The target was a phasin family protein from Spirochaetales, or possibly one domain of it.

Target sequence: MTFGDRMKELFEQGAHASKDFALKAGEVAQDLGGKGLQASKEFASKAGAKAQEMGEIGVLKFEIKQYEWQAQKLIGRLGTEAYKRLSEEDAETLSREDTAIKAILAEIASVKAAIEKRENEIQNRKG

Starting binder sequence: SEEADMMKFMLELGLIGFDSLVELIAFTIKELTKILANQEAADRNGGEDSEEAKKTIRSVIKILKKAIKELKALKKKVQNLMPEAEEMIAELN

A model of the two together, with the target as the first chain:
């Protein structure tokens, strides 16, 4: 039907797959527990540790995407200011020292630093 | 528009989620394969309990490998929607 409906269907299929995985992993852990406590404990511990690692990296990646959207908005604001100066106010040039432009550039630099920090954290966790 | 921007953002989040799940499932398959190999090596005391556990592990590994294929196909479908979202953003801007 719509682009949004197509998106929703794909995400629902992904959510179903995630739930099915959790159920299957639980079944194995329970069966291993019936066979021998050591194997069940080792499997559960390793699976839990990996899931935690993936969750922590996922949060960092999510935050990076949020900062990337912020940067896009800030670049749009910069374009709006440039249009105002050049087209509506008849400025011949733009200056990095213009108060509005300077403020927007500082915000962009801050957002880029936040992205870099999180990219470094992800890289450190892959070691 | 804001709607097209939101759709692109949601697609990007979905791709991160699919990648994370695939990696977790692949790790789980790797660990189950190790458990299966260890049980086969230790089968000096094997019985029907050992054989049923090994059958269960093999069945789950097969299911998880299929799940990875399905998730990668879903990821590709989401990736194919990304150009549509970008085109909508470009047309509205």
């Amino acid at each position: 039907m719509t682009f949004g409906d197509r998106m929703k269907e794909l995400f629902e299929q992904g959510a179903h797959a995630s739930k099915d995985f959790a159920l299957k992993a639980g079944e194995v852990a329970q069966d291993l527990g019936g066979k021998g406590l050591q194997a069940s404990k080792e499997f559960a511990s390793k699976a839990g540790a990996k899931a935690q690692e993936m969750g922590e990296i996922g949060v960092l990646k999510f935050e990076i995407k949020q900062y990337e959207w912020q940067a896009q908005k800030l670049i749009g604001r910069l374009g709006t200011e440039a249009y105002k100066r050049l087209s509506e106010e008849d400025a011949e040039t733009l200056s990095r020292e213009d108060t509005a432009i300077k403020a927007i550039l500082a915000e962009i630099a801050s957002v880029k630093a936040a992205i870099e920090k999180r990219e470094n954290e992800i890289q450190n966790r892959k070691g | 528009s804001e709607e097209a921007d939101m759709m692109k953002f949601m697609l990007e989040l979905g791709l991160i989620g699919f990648d994370s799940l695939v990696e977790l499932i692949a790790f789980t398959i790797k660990e189950l394969t190790k458990i299966l190999a260890n049980q086969e090596a230790a089968d000096r005391n094997g019985g029907e309990d050992s054989e049923e556990a090994k059958k269960t592990i093999r069945s789950v590994i097969k299911i998880l490998k299929k799940a990875i294929k399905e998730l990668k196909a879903l990821k590709k479908k989401v990736q194919n929607l990304m150009p549509e979202a970008e085109e909508m953003i470009a047309e509205l801007n």

All structures and binding effects described here were predicted by a model, and experiments might show something different.

## Round 1: E31->Y

In the binder's first helix, E31 formed a salt bridge with target K46. With the swap E31->Y, the design was predicted to bind far more weakly, and it could no longer be placed reliably on the target. Tyrosine lacks the negative charge that complemented the lysine, which probably explains the loss.

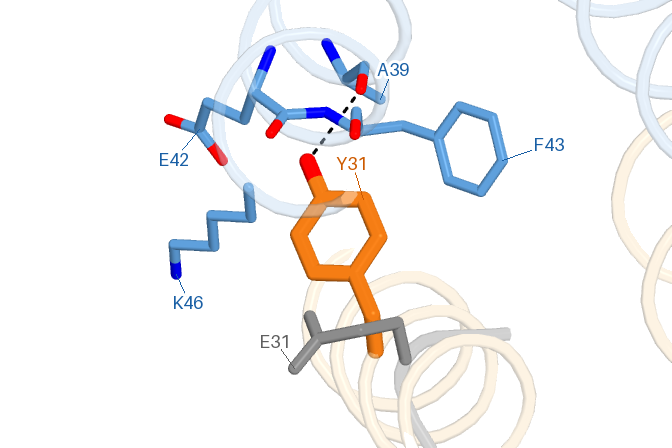
The swap E31->Y near target A39, E42, F43 and K46, with the old side chain gray, the new one orange and target residues blue. Here and below, any dashes link polar atoms that lie close in one sampled model; only those that persist from model to model count as bonds in the text.

## Round 2: T28->V

Binder T28, also in the first helix, lay against target F21 and F43. Predicted affinity was essentially unchanged by T28->V, and the swap was not kept. Valine, similar in shape to threonine, met the same rings, suggesting that the hydroxyl mattered little.

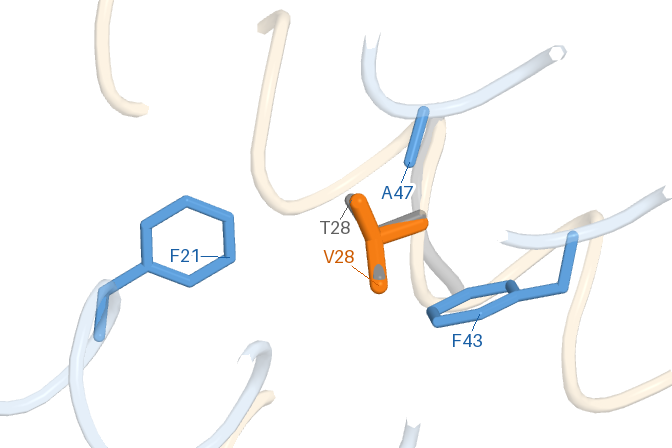
T28->V with target F21, F43 and A47.

## Round 3: E31->D and A53->W

E31->D shortened the binder's salt-bridge partner for target K46, while A53->W enlarged a second-helix residue resting on target K35. The predicted effect was strongly negative, leaving no dependable binding arrangement. Aspartate may have fallen short of the lysine, or tryptophan may have crowded its neighbors; the round could not separate these possibilities.

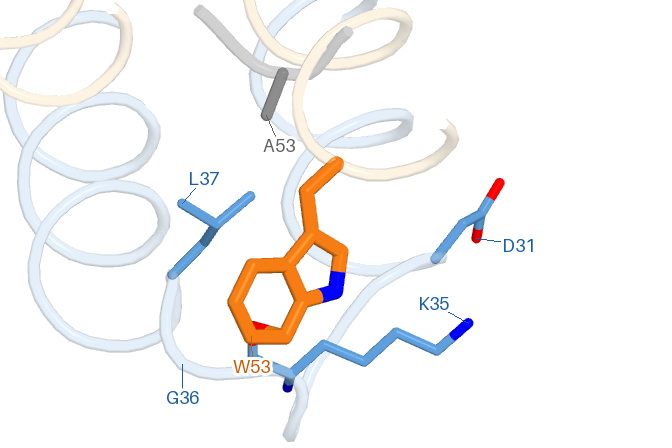
A53->W with target D31, K35, G36 and L37.

## Round 4: E31->L

E31->L put a hydrophobic side chain in place of the binder glutamate paired with target K46. This was predicted to weaken binding greatly, and the binder's position became uncertain. Since leucine fared like the bulkier tyrosine, the missing charge was a likelier cause than size.

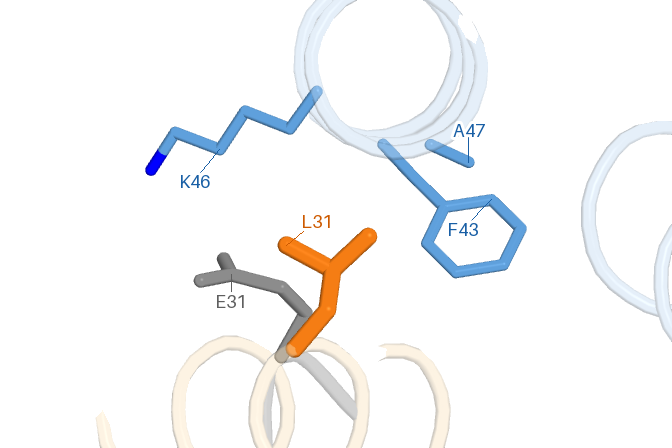
E31->L, laid onto the earlier design's pose, with target F43, K46 and A47.

## Round 5: G17->F

Binder G17, midway along the first helix, had no lasting contact with the target. The G17->F variant was predicted to bind better and became the best design so far. The new ring settled against target G14, and binder M88 gained a contact with target F3. A glycine leaves room on a helix surface, which the phenylalanine plausibly filled.

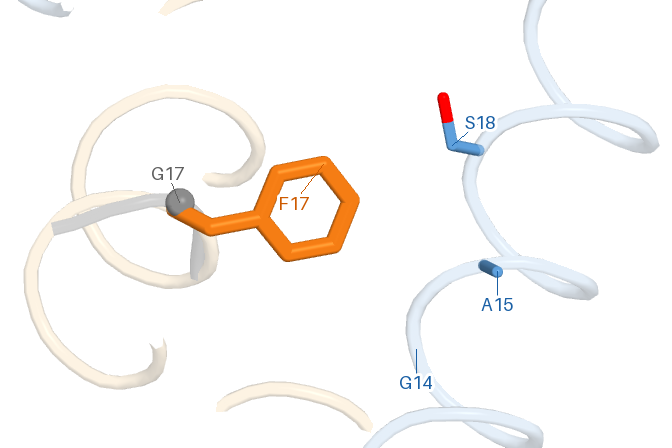
G17->F with target G14, A15 and S18.

## Round 6: L24->M

L24->M altered a first-helix residue nestled among target F21, K50 and A51. Predicted affinity fell sharply, and no trustworthy complex emerged. Both side chains are hydrophobic, so the site may have depended on leucine's branched shape, which the longer, more flexible methionine lacks.

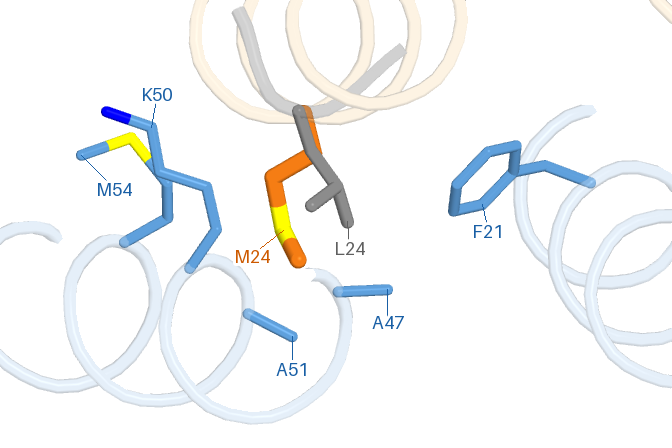
L24->M, laid onto the earlier design's pose, with target F21, A47, K50, A51 and M54.

## Round 7: A85->Y

Late in the binder's second helix, A85 only grazed target F3. After A85->Y, the design was predicted to bind much worse, with no clear placement. Although aromatic rings often pair well, there may have been too little room here for tyrosine.

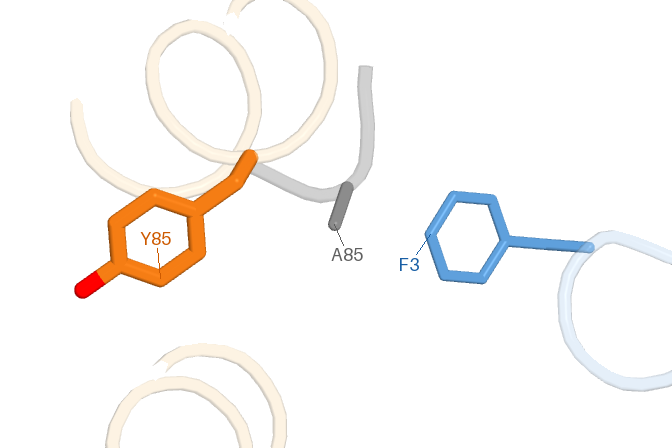
A85->Y, laid onto the earlier design's pose, with target F3.

## Round 8: E52->Y

Binder E52, early in the second helix, made glancing contact with target K35. E52->Y had a large negative predicted effect and left the docking unresolved. Losing a negative charge near the lysine may have contributed, but so faint a contact hardly explains the result.

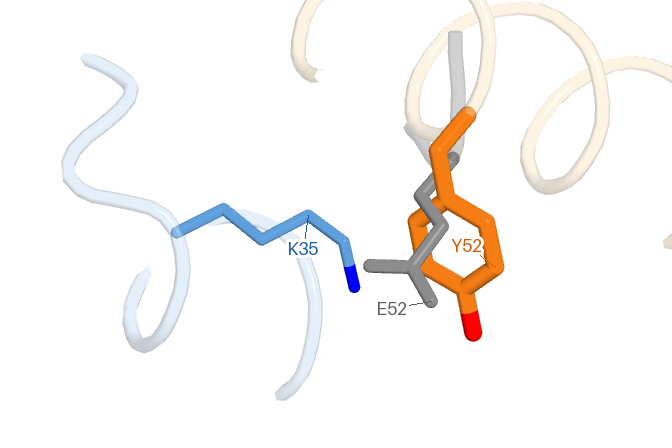
E52->Y, laid onto the earlier design's pose, with target K35.

## Round 9: E84->R

E84->R reversed the charge of a second-helix residue that touched target F3 and formed a salt bridge with target R6. The variant was predicted to bind far more weakly and lacked a well-defined bound position. An attraction had presumably become a repulsion between arginines.

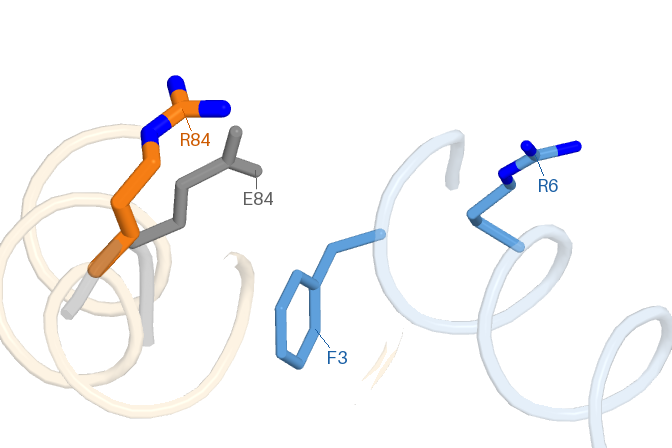
E84->R with target F3 and R6.

## Round 10: L11->Q and I63->E

Binder L11 rested on target M7, and binder I63 on target K24. Together, L11->Q and I63->E were predicted to weaken binding. Q11 only brushed target F3 and M7, while E63 stayed against K24 without forming a salt bridge. Elsewhere, binder M10, I16 and L21 lost contacts, and F17 and V78 gained some. Both swaps replaced hydrophobic side chains with polar ones, and either could have loosened the fit.

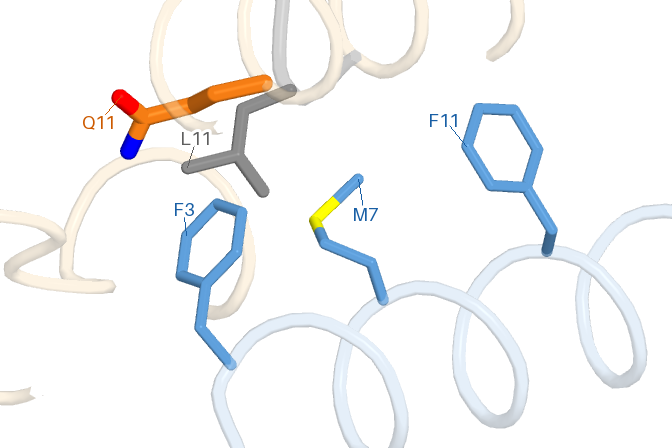
L11->Q with target F3, M7 and F11.

## Round 11: G14->Y and T28->V

G14->Y, at a binder position just within reach of target F11, was combined with T28->V, beside target F21 and F43. Predicted affinity rose, and both swaps entered the best design so far. Y14 lay against target M7 and F11, and V28 kept the threonine's partners, although binder I16 and L21 lost their contacts with target K65 and A17, respectively. Because T28->V alone had been neutral, the gain probably came from the tyrosine covering hydrophobic surface that glycine had left open.

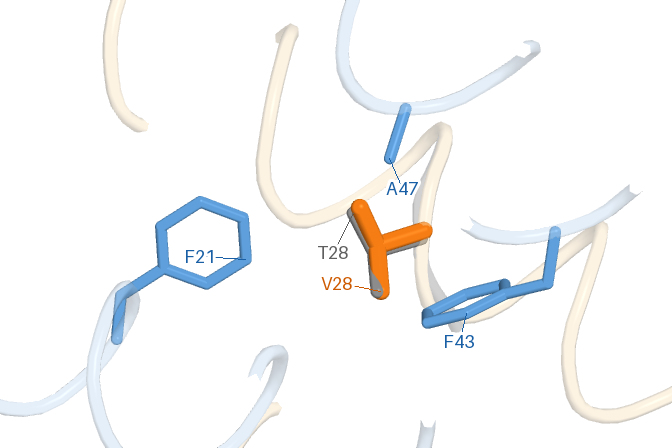
T28->V, one swap of the pair, with target F21, F43 and A47.

## Round 12: Y14->F and F17->G

Y14->F removed the hydroxyl from the binder ring touching target M7 and F11, and F17->G removed the ring over target G14. The resulting design was predicted to bind far worse. F14 retained F11 but not M7, and G17 made no persistent contact. Binder E12 also lost its salt bridge with target K65, while the second helix gained some contacts. Reduced coverage of the target helix was a likely cause, though this round alone could not apportion it.

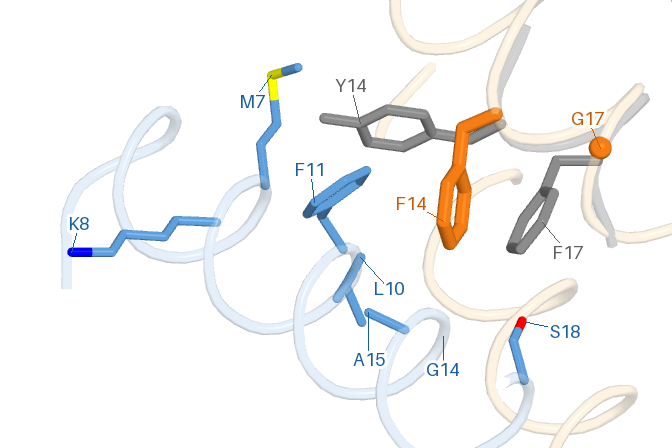
Y14->F and F17->G with target M7, K8, L10, F11, G14, A15 and S18.

## Round 13: E23->L

In the binder's first helix, E23 formed a salt bridge with target K50 and leaned on target M54. The predicted effect of E23->L was negative. Leucine still reached M54 but could not pair with K50, so the charge seemed worth more than added hydrophobicity.

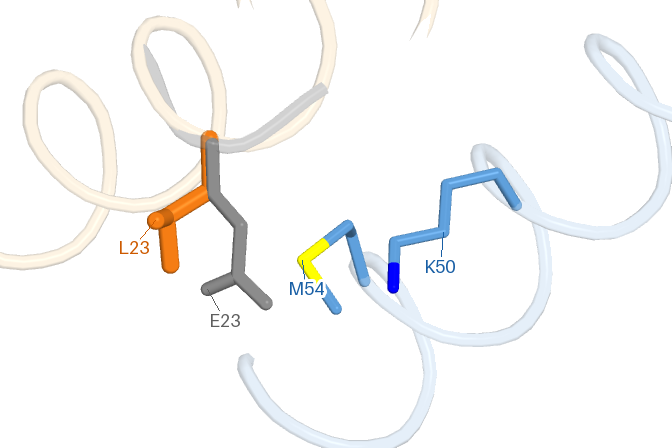
E23->L with target K50 and M54.

## Round 14: F17->G

F17->G by itself stripped away the binder ring that covered target G14, leaving Y14 in place. The design was predicted to bind more weakly. Glycine again had no stable partner, and new contacts from binder M7 and L21 evidently did not compensate. This supported a role for F17, and the larger drop in round 12 suggested that tyrosine was preferable to phenylalanine at position 14, at least without F17.

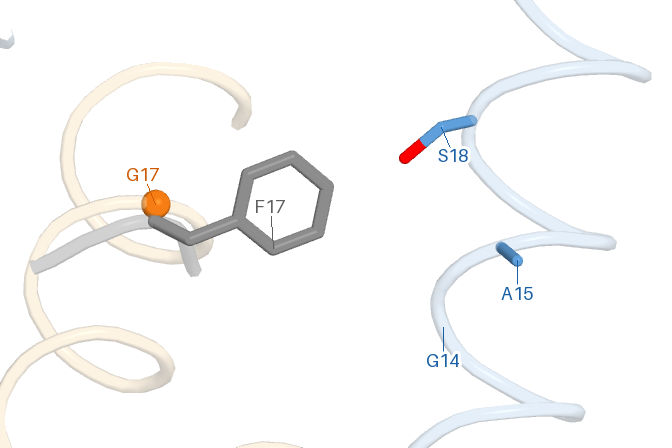
F17->G with target G14, A15 and S18.

## Round 15: E31->Y and T56->E

E31->Y, at the binder's salt bridge to target K46, was paired with T56->E, at a second-helix position lightly touching target V28 and D31. Predicted affinity fell steeply, and the model found no convincing arrangement. E31->Y had done as much alone in the starting design, so any repulsion between E56 and target D31 remained conjecture.

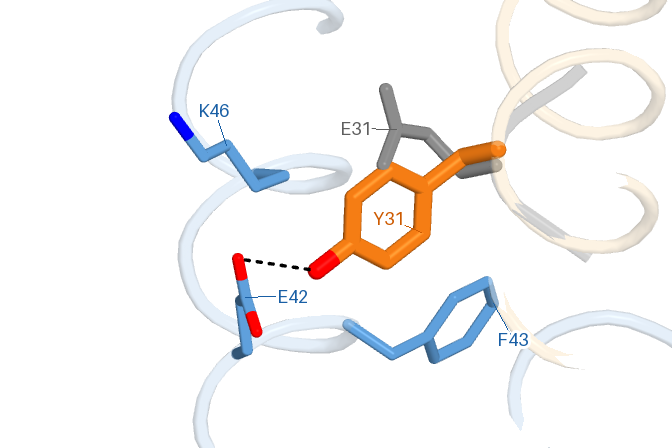
E31->Y with target E42, F43 and K46.

## Round 16: K8->D

Binder K8, early in the first helix, had no consistent partner on the target. K8->D was predicted to weaken binding severely, and the binder's placement became unreliable. The contacts did not explain this, although aspartate favors helices less than lysine and may have unsettled the binder itself.

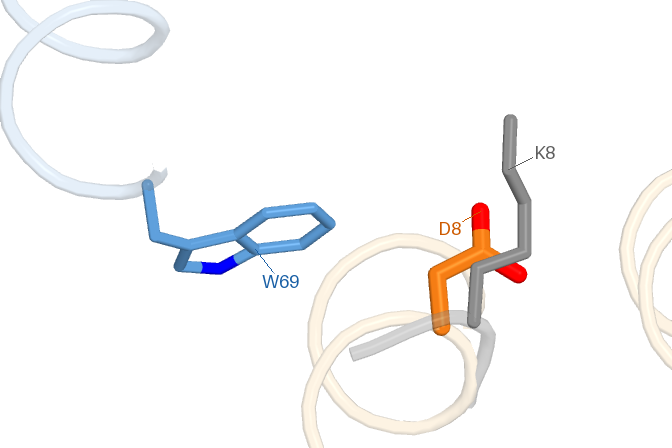
K8->D with target W69.

## Round 17: M10->Q

M10->Q introduced a polar side chain of similar length where the binder's first helix touched target M7. The variant was predicted to bind far more tightly and became the best design so far. Q10 still met M7, but the binder shifted on the target. Binder M7, L11 and L13 gained contacts with target M7, F3 and K65, respectively, while binder V60, L64 and L71 left their former partners for others. The gain probably reflected this repositioning, although the contacts did not reveal why glutamine prompted it.

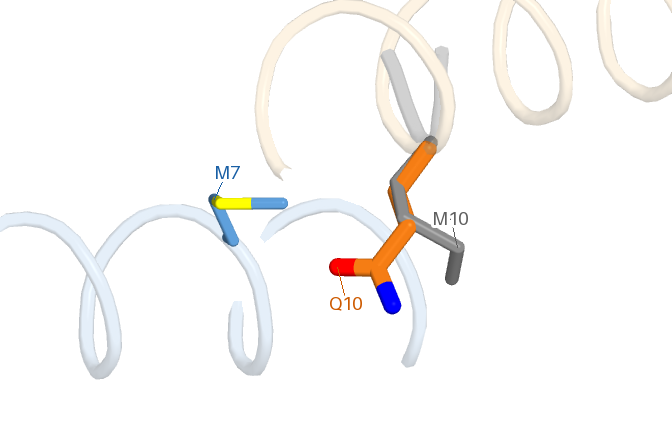
M10->Q with target M7.

## What the predictions favor

The best design overall carried M10->Q, G14->Y, G17->F and T28->V. It was predicted to bind far better than the starting design, with a confidently modelled interface.

Final binder sequence: SEEADMMKFQLELYLIFFDSLVELIAFVIKELTKILANQEAADRNGGEDSEEAKKTIRSVIKILKKAIKELKALKKKVQNLMPEAEEMIAELN

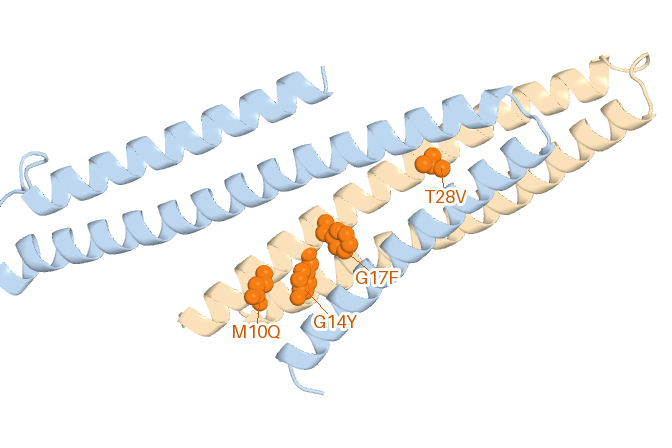
The final complex, with the target pale blue, the binder pale orange and side chains that differ from the start as orange spheres.

The predictions favor a largely hydrophobic first helix with well-fitted side chains. The best-supported choices are tyrosine at binder position 14 against target M7 and F11, phenylalanine at 17 over target G14, A15 and S18, and leucine at 24 among target F21, K50 and A51. Position 28 accepts threonine or valine, while position 10 favors glutamine over methionine. Binder F9, L13 and I16 cover the target stretch from K61 to W69, though they were never varied.

The target's basic residues appear to call for acidic partners, above all binder E31 for target K46, and also binder E23 for target K50. In the final model, binder E12, E70 and E91 also pair with target K65, K24 and R6, respectively. Hydrophobic second-helix residues, including L71, L74, L81 and M88, complete the interface.

The predictions argue against uncharged replacements for binder E23 or E31, methionine at 24, glycine at 17, aspartate at 8, and making 11 and 63 polar together. They also disfavor tyrosine at 52 or 85 and arginine at 84, although those swaps were tested before the second helix changed partners.